# Side-chain substitutions in a nanobody directed at a TerB family protein

The starting design was a 121-residue nanobody (VHH), modelled against a largely helical surface of a bacterial tellurite resistance protein of the TerB family. A structure prediction model produced all the structures and binding outcomes described here, and none was measured.

Target sequence: MTDESLLGRVATKLSEPPSYAEPGQKGSILTVAAASFGSKPTTDDVTQPTGFDPEAAALFEAVVESAYLVANADGHFDDTERAAFEQVVVTACQGAVEEGQVHALIEDLADLVQEDGIDKRIEMVARTISKVDHQQEVLRVASLLAQVSGGVSDEERDVLVKLQRAFELDDAALARALSEAEGAFAE

Starting nanobody sequence: QVQLQESGGGVVGPGGSLRLACAFSGRIKAISVMAWFRQTPGEERDFVAAIRWFGPGASYGDFVEGRFTITRDNAKNTVNLQMNFLKPEDTADYYCAAIRYRYYEGPETYWGQGTQVTVSS

Here is the predicted structure of the unmutated complex.
């Protein structure tokens, strides 16, 4: 909260594609998923079509949950840190989501973690985020958002490893995500 | 429990206008979309309009043809449907829906009880 330049740098990095993204990718998985929610469904198999894409909505929520699980790894994610997390997500998405949506989502996720426990939530996220490129970006997004609480603690790193394992990604993928997050604060 | 209450239905002549309102209450922490559907007896519900609750964008069924406008007021937990240039084929029960897209389950949809719109000559 007190360091607006930190929150601004995190939001900026979150809005940018990763250094290894294909040319033409317009933002990170977080911002692309948020923007794609307003698009038409990619499948005809929608029970009650509304012109909005339930798969894009699911992806956005799963990405935010992954980052939340990391940021809340030790259970000491206080109201100030939560507000900063929400502000950074809203800022990074540049109007594709509103603060009320992110706040309501985080409250729902907090309840789900208390009900199910972190390991169960990681399983649910891993079932939803099935593309390797998306899984790699989730580690990056979660590492960046962990910076809101002052860097990646041992507890946060443990949750990142659990996500890495659930995604069946190698140690190089996690190292790459951490390196990108640390690079945001080197300058 | 989520509760939705529609109002504003009634009888109007062809070419007329009506404004439907839907107020909701209860424990929905994250609504994705508020929507209107309509139904005539013996048929399935047809999509009329939807609006993102916490973001930009509205969508309309093809038959709307620019005649209806969906709007929202988040402070009052209401969504409205302005219906202009009404035709006899717009006669139906109109239902408000609150839809939550959850990534680990199918959509949760909460329905209102409906409000009748009759367009008669």
């Amino acid at each position: 909260m007190t360091d607006e330049s930190l929150l601004g740098r995190v939001a900026t990095k979150l809005s940018e594609p990763p250094s290894y993204a294909e040319p033409g990718q317009k933002g990170s998985i977080l911002t692309v998923a948020a923007a794609s929610f307003g698009s038409k469904p990619t499948t005809d198999d929608v029970t009650q079509p509304t012109g909005f894409d339930p798969e894009a909505a699911a992806l956005f929520e799963a990405v935010v949950e992954s980052a939340y699980l990391v940021a809340n790894a030790d259970g000491h994610f206080d109201d100030t840190e939560r507000a900063a997390f929400e502000q950074v997500v809203v800022t990074a998405c540049q109007g594709a989501v509103e603060e009320g949506q992110v706040h309501a989502l985080i409250e729902d996720l907090a309840d789900l973690v208390q009900e199910d426990g972190i390991d169960k939530r990681i399983e649910m996220v891993a079932r939803t985020i099935s593309k390797v490129d998306h899984q790699q970006e989730v580690l990056r997004v979660a590492s960046l958002l962990a910076q809101v609480s002052g860097g990646v603690s041992d507890e946060e790193r443990d949750v990142l490893v659990k996500l890495q394992r659930a995604f069946e990604l190698d140690d190089a993928a996690l190292a790459r995500a951490l390196s990108e997050a640390e690079g945001a604060f080197a300058e | 429990q989520v509760q939705l209450q529609e109002s504003g239905g009634g009888v109007v002549g062809p070419g007329g206008s009506l404004r439907l309102a839907c107020a909701f209450s209860g424990r929905i922490k994250a609504i994705s979309v508020m929507a209107w559907f309509r139904q005539t007896p013996g048929e399935e519900r047809d999509f009329v309009a939807a609006i993102r609750w916490f973001g930009p964008g509205a969508s309309y069924g093809d038959f709307v043809e620019g005649r209806f406008t969906i709007t929202r007021d988040n402070a009052k937990n209401t969504v409205n449907l302005q219906m202009n240039f009404l035709k006899p084929e717009d006669t139906a029960d109109y239902y408000c829906a609150a839809i939550r897209y959850r990534y680990y389950e199918g959509p949760e949809t909460y329905w209102g009880q409906g409000t009748q719109v009759t367009v008669s000559s």

Residues are numbered sequentially along each chain, without an antibody numbering scheme. The binder engaged the target through all three of its variable loops, the CDRs. In CDR1, K29 paired with target D111. In CDR2, R52 lay against target F37 and F52, while F54 rested on target G100 and Q101. In CDR3, R100 formed salt bridges with target E61 and D108, and Y101, Y103 and Y104 covered a surface running from target P54 to M124. Each mutant was built on the current lead, the best design up to that point, and compared with it.

## Mutant 1: F54Y and R102Q

With F54Y and R102Q applied, binding was predicted to be enhanced. In CDR2, tyrosine preserved the phenylalanine's packing on target G100 and Q101 and its backbone hydrogen bond with E98. In CDR3, neutral Q102 gave up the salt bridge to target D108, which binder R27 now engaged. This exchange may have compensated for the lost charge, but the contacts did not clearly explain the gain. Both substitutions were carried forward.

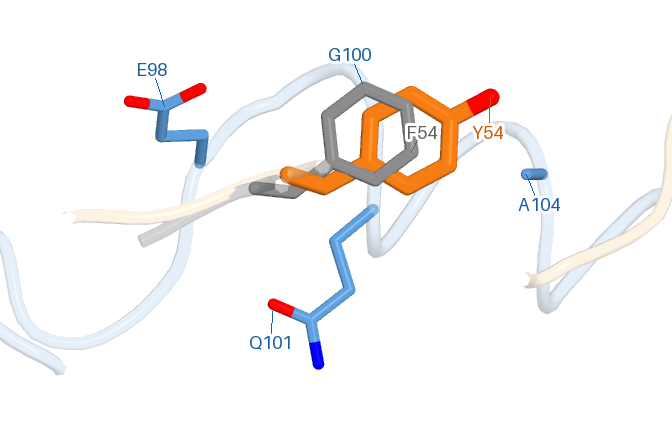
F54Y beside target E98, G100, Q101 and A104, with the old side chain gray, the new one orange and target residues blue. The close-ups each come from a single predicted structure, whose polar contacts are dashed; the text follows the consensus of the predictions, so the two can differ.

## Mutant 2: R52P and Y101F

Predicted affinity for the R52P/Y101F mutant went down sharply, and the model could not place it reliably. Binder R52 had hydrogen-bonded to target Q101 and the A96 backbone, and binder Y101 to target T50. Neither proline nor phenylalanine can donate such bonds, and in this background nothing appeared to make up for them.

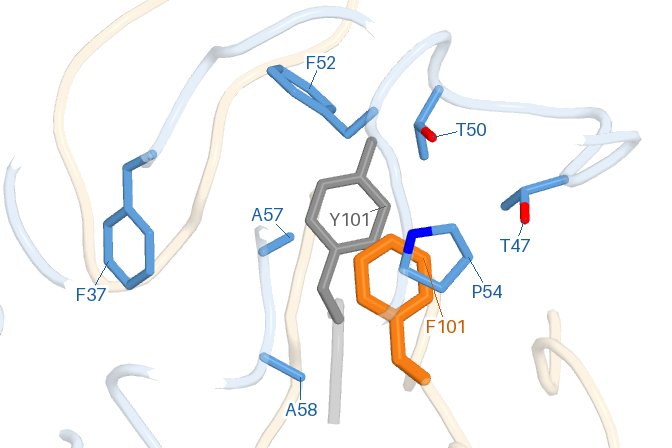
Y101F among target F37, T50, F52, P54 and A57.

## Mutant 3: G55S and S59G

Judged against the current lead, G55S with S59G conferred greatly diminished binding in the model, leaving the orientation uncertain. Binder G55 had only brushed target E98, whereas S59 had bonded to the target T50 backbone and lain against F52. Losing that hydroxyl, or moving a flexible glycine within CDR2, could have been responsible.

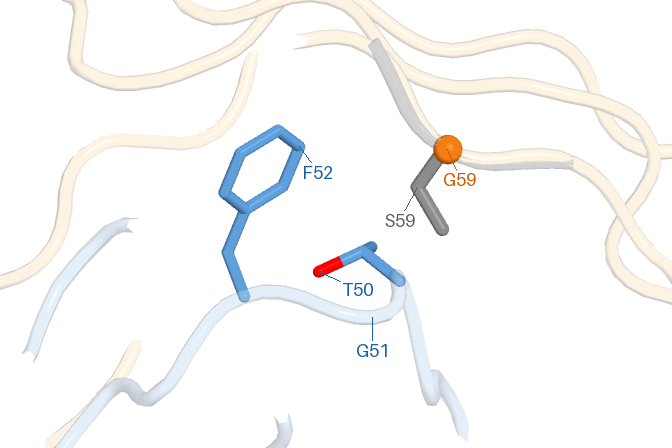
S59G near target T50, G51 and F52, with the mutant overlaid on the earlier pose.

## Mutant 4: R27Y and Y101W

With R27Y and Y101W, the computed affinity fell steeply, and no dependable complex emerged. Tyrosine could not reproduce the salt bridges from binder R27 to target D108 and D111. Tryptophan may also have been too bulky for the space Y101 had occupied against target F37, P54 and A57.

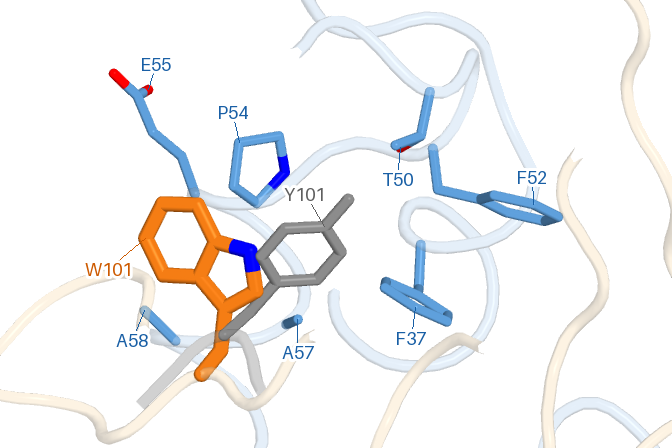
Y101W near target F37, P54 and A57, with the mutant overlaid on the earlier pose.

## Mutant 5: S32Y and Y103L

With S32Y and Y103L applied, modelled binding was reduced and the placement became unreliable. Binder Y103 had packed across target A58, A62, M124 and T128, among others, and hydrogen-bonded to E65 and R121. Leucine offers neither a broad ring nor a hydroxyl. S32Y meanwhile added bulk where the binder had just grazed target F37, so either change might have contributed.

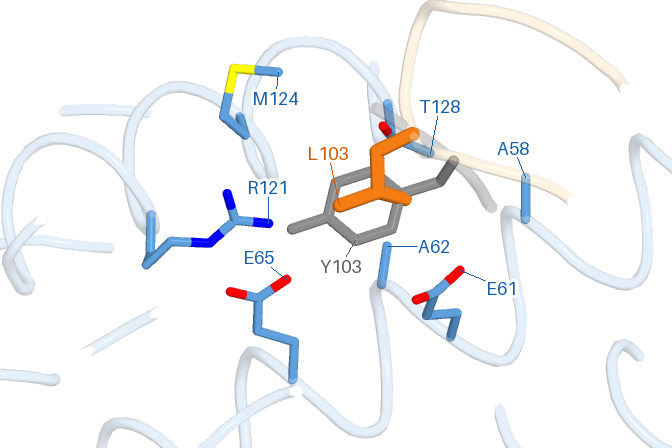
Y103L among target A58, E61, E65, R121 and M124.

## Mutant 6: I99V and Y101F

Predicted affinity for the I99V/Y101F mutant dropped a long way, with no well-defined binding mode. Binder I99 had made only marginal contact with target T50, and Y101 had hydrogen-bonded to it. Chemically conservative as both substitutions were, this lead seemed to have little tolerance for trimming near that threonine.

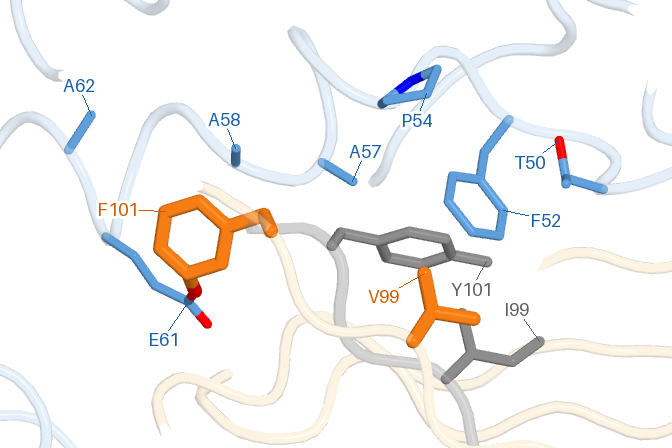
Y101F and I99V beside target T50, F52, P54 and A57.

## Mutant 7: S32R, R52P, R100G and Y101F

Relative to the current lead, S32R, R52P, R100G and Y101F conferred weaker predicted binding, and the model settled on no clear arrangement. The side-chain hydrogen bonds of binder R52 and Y101 were removed, along with the charge through which R100 paired with target E61 and D108. An arginine at position 32, near target F37, apparently did not compensate.

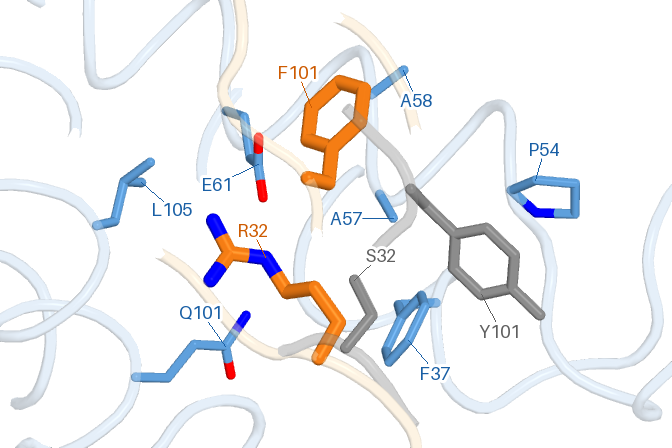
Y101F and S32R near target F37, A57, E61 and Q101, with the mutant overlaid on the earlier pose.

## Mutant 8: R27K, A30M, V33F and A50W

With R27K, A30M, V33F and A50W, the expected affinity fell, and the docking was uncertain. Lysine conserved the positive charge facing target D108 and D111, but the other substitutions all added volume. Binder A30 had already touched target A104 and L105, and both V33 and A50 had touched target F52. Their combined enlargement may have crowded the interface.

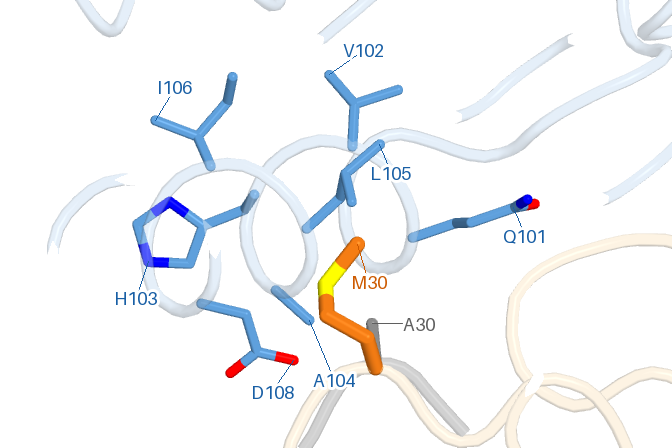
A30M near target A104, L105 and D108, with the mutant overlaid on the earlier pose.

## Mutant 9: K29G, I31F, R52P and Y101F

With K29G, I31F, R52P and Y101F applied, binding was computed to be enhanced. Binder I31 had made no lasting contact, but F31 packed against target F37, A57, F60 and E61, a mostly nonpolar patch well suited to an aromatic ring. Position 29 remained peripheral, and binder A30 gained a backbone hydrogen bond to target Q101. Binder P52 retained contact with target F52, and F101 kept its packing without the bond to T50.

R52P and Y101F alone had fared poorly on the same lead, so adding K29G and I31F reversed the outcome. The new packing of F31 was the likeliest reason, although it was not tested separately. All four substitutions entered the current lead.

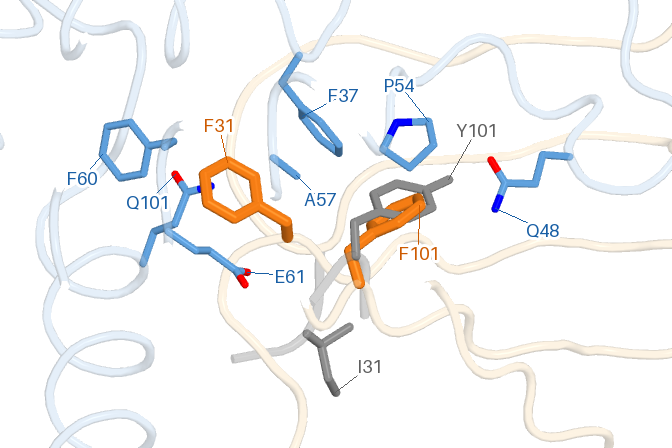
Y101F and I31F against target F37, P54, A57, F60 and E61.

## Mutant 10: R27N and Y54N

Predicted affinity for the R27N/Y54N mutant went down markedly, and the complex could not be modelled with confidence. Binder R27 had reached target E107, D108 and D111, while Y54 had covered G100 and Q101. Short, neutral asparagine could supply neither the charge for the acidic patch nor the ring for that packing.

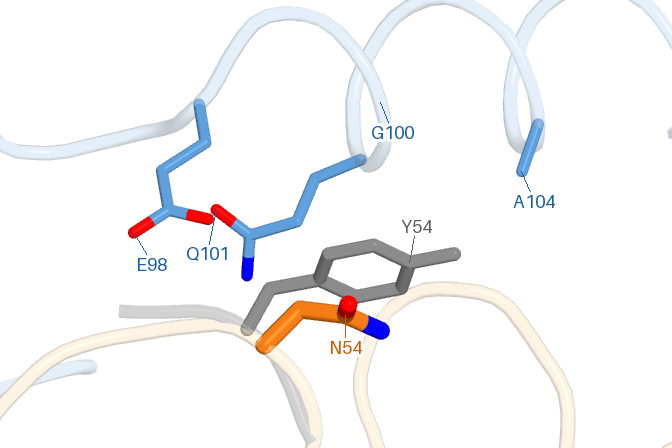
Y54N beside target E98, G100, Q101 and A104.

## Mutant 11: P107L

Judged against the current lead, P107L conferred essentially no change in predicted binding. Neither proline nor leucine at this CDR3 position held a consistent contact. Binder F31 gained packing on target F52, while other contacts with target T50 and F52 lapsed, perhaps offsetting it. The lead was left unchanged.

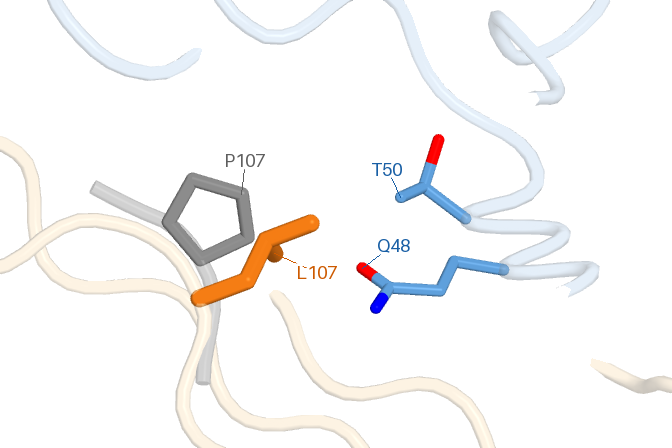
P107L near target Q48 and T50.

## Mutant 12: Y104S

With Y104S, the modelled affinity rose. The binder's tyrosine had packed on target L112 and M124. Serine kept the M124 contact and hydrogen-bonded to target R121, while binder Q102 took over the packing on L112. Some framework and CDR2 contacts with target P49 and T50 were lost. This single substitution suggested that a small polar residue suited the spot better than a large ring, and it was retained.

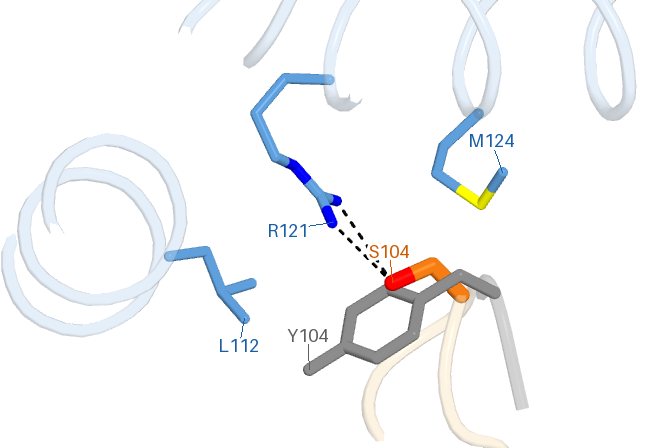
Y104S beside target L112, R121 and M124.

## Mutant 13: V33F and P107L

With V33F and P107L applied, predicted binding was enhanced. Binder F33 touched target T50 and F52 as valine had, presumably with more surface, and L107 now packed on target T47. The earlier neutrality of P107L pointed toward V33F as the source of the gain, but the background had since changed. V33F had also appeared in the less favorable mutant 8, so context probably mattered. Both substitutions were kept.

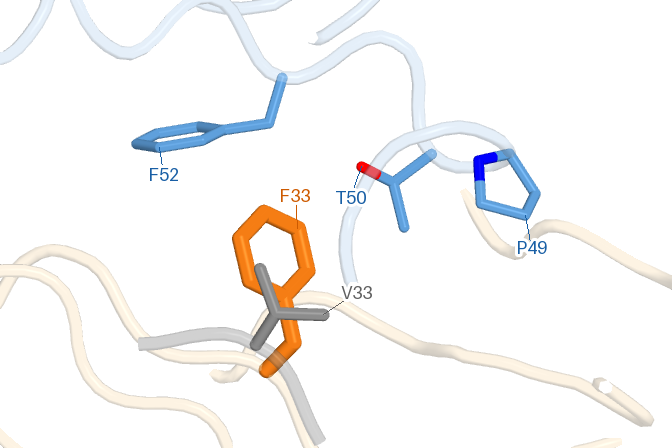
V33F against target P49, T50 and F52.

## Mutant 14: A30F and Y54N

Predicted affinity for the A30F/Y54N mutant declined steeply. Binder F30 reached additional target residues, F37, F60 and V97, but lost the backbone hydrogen bond to Q101. Binder N54 kept only Q101 of the tyrosine's partners, and neighboring G55 lost its bond to target E98. The extra hydrophobic contact seemingly did not repay these losses. Y54N had now featured in two large declines, though never alone.

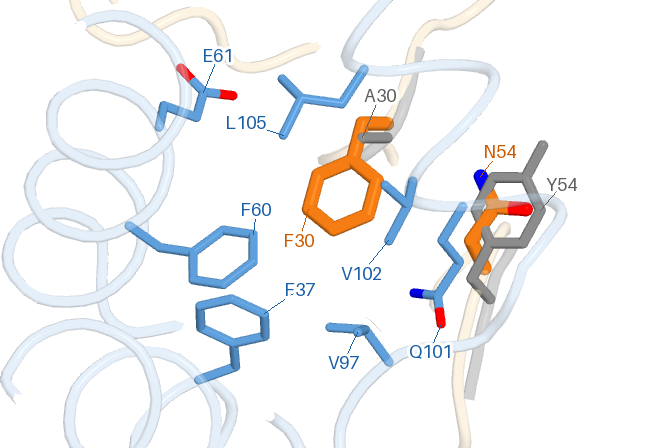
A30F and Y54N with target F37, F60, V97, Q101 and L105.

## Mutant 15: A30G, F31I, F33I and R100G

Compared with the current lead, A30G, F31I, F33I and R100G conferred diminished binding in the prediction, and the binder shifted its pose. Neither glycine held a contact, so the interactions of binder A30 with target Q101 and of R100 with D108 disappeared. Binder I31 merely skimmed target E61, while I33 lay on target F52 and P54. Shrinking these side chains together probably left too little to anchor the earlier orientation.

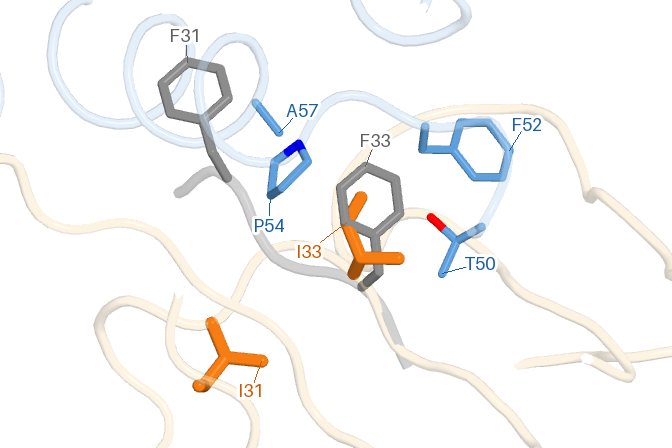
F31I and F33I near target T50, F52, P54 and A57, with the old binder overlaid on the new pose.

## Mutant 16: G55L and L107V

With G55L and L107V, the computed affinity fell substantially, and the binder sat differently. Binder G55 had formed a backbone hydrogen bond with target E98. L55 instead occupied the patch of target F37, A57 and F60 that F31 had covered, and V107 lay on target D44 and P54 rather than T47. The leucine may have drawn the binder into a poorer fit overall.

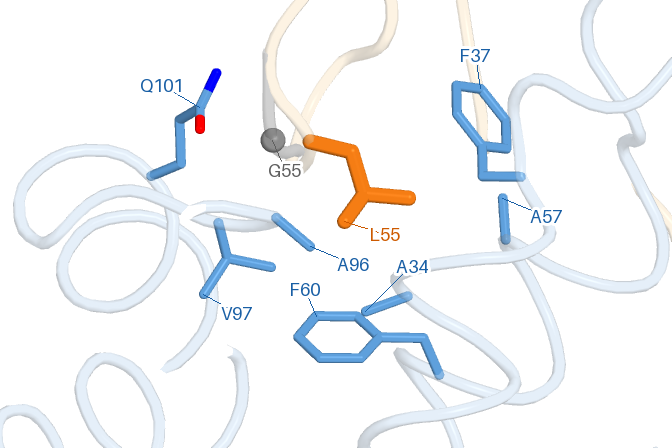
G55L near target F37, A57, F60 and V97, with the old binder overlaid on the new pose.

## Mutant 17: G29N, A30T, Y103S and T109F

With G29N, A30T, Y103S and T109F applied, binding was expected to be greatly reduced, and no trustworthy structure was obtained. Binder G29 and T109 had been peripheral, while A30 had fitted against target Q101 and L105. Serine could hardly reproduce the packing of Y103 on target A58, E61, A62 and T128 or its reach to E65. That loss was a plausible cause, though not an isolated one.

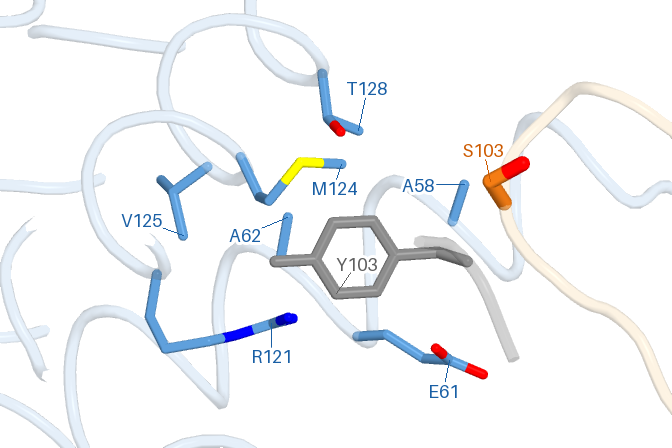
Y103S near target A58, E61, A62 and T128, with the mutant overlaid on the earlier pose.

## What the predictions favored at this target

The best design was mutant 13, which carried K29G, I31F, V33F, R52P, F54Y, Y101F, R102Q, Y104S and P107L. Its interface was modelled with confidence, and it was predicted to bind far better than the starting design.

Final nanobody sequence: QVQLQESGGGVVGPGGSLRLACAFSGRIGAFSFMAWFRQTPGEERDFVAAIPWYGPGASYGDFVEGRFTITRDNAKNTVNLQMNFLKPEDTADYYCAAIRFQYSEGLETYWGQGTQVTVSS

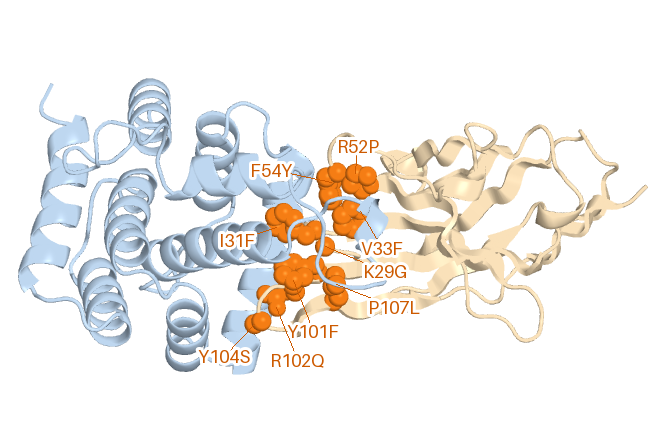
The final complex, with the target pale blue, the binder pale orange and side chains that differ from the start as orange spheres.

The predictions favored an aromatic core. Binder F31, F33 and F101 together covered target F37, T50, F52, P54, A57 and F60. On either side, Y54 rested on target G100 and Q101, and Y103 packed near A58 and A62 while bonding to E65.

Around this core, the favored side chains were charged or small. Arginines at binder positions 27 and 100 paired with the acidic patch of target D108 and D111, and serine at 104 bonded to target R121. Alanine at 30 and glycine at 55 accompanied backbone hydrogen bonds to target Q101 and E98.

The predictions argued against removing those arginines, shrinking the rings at 31, 54 or 103, or enlarging positions 30 and 55. They also disfavored R52P and Y101F unless accompanied by K29G and I31F. Most of these cautions rested on combined substitutions, so they are firmer as a pattern than as verdicts on single residues.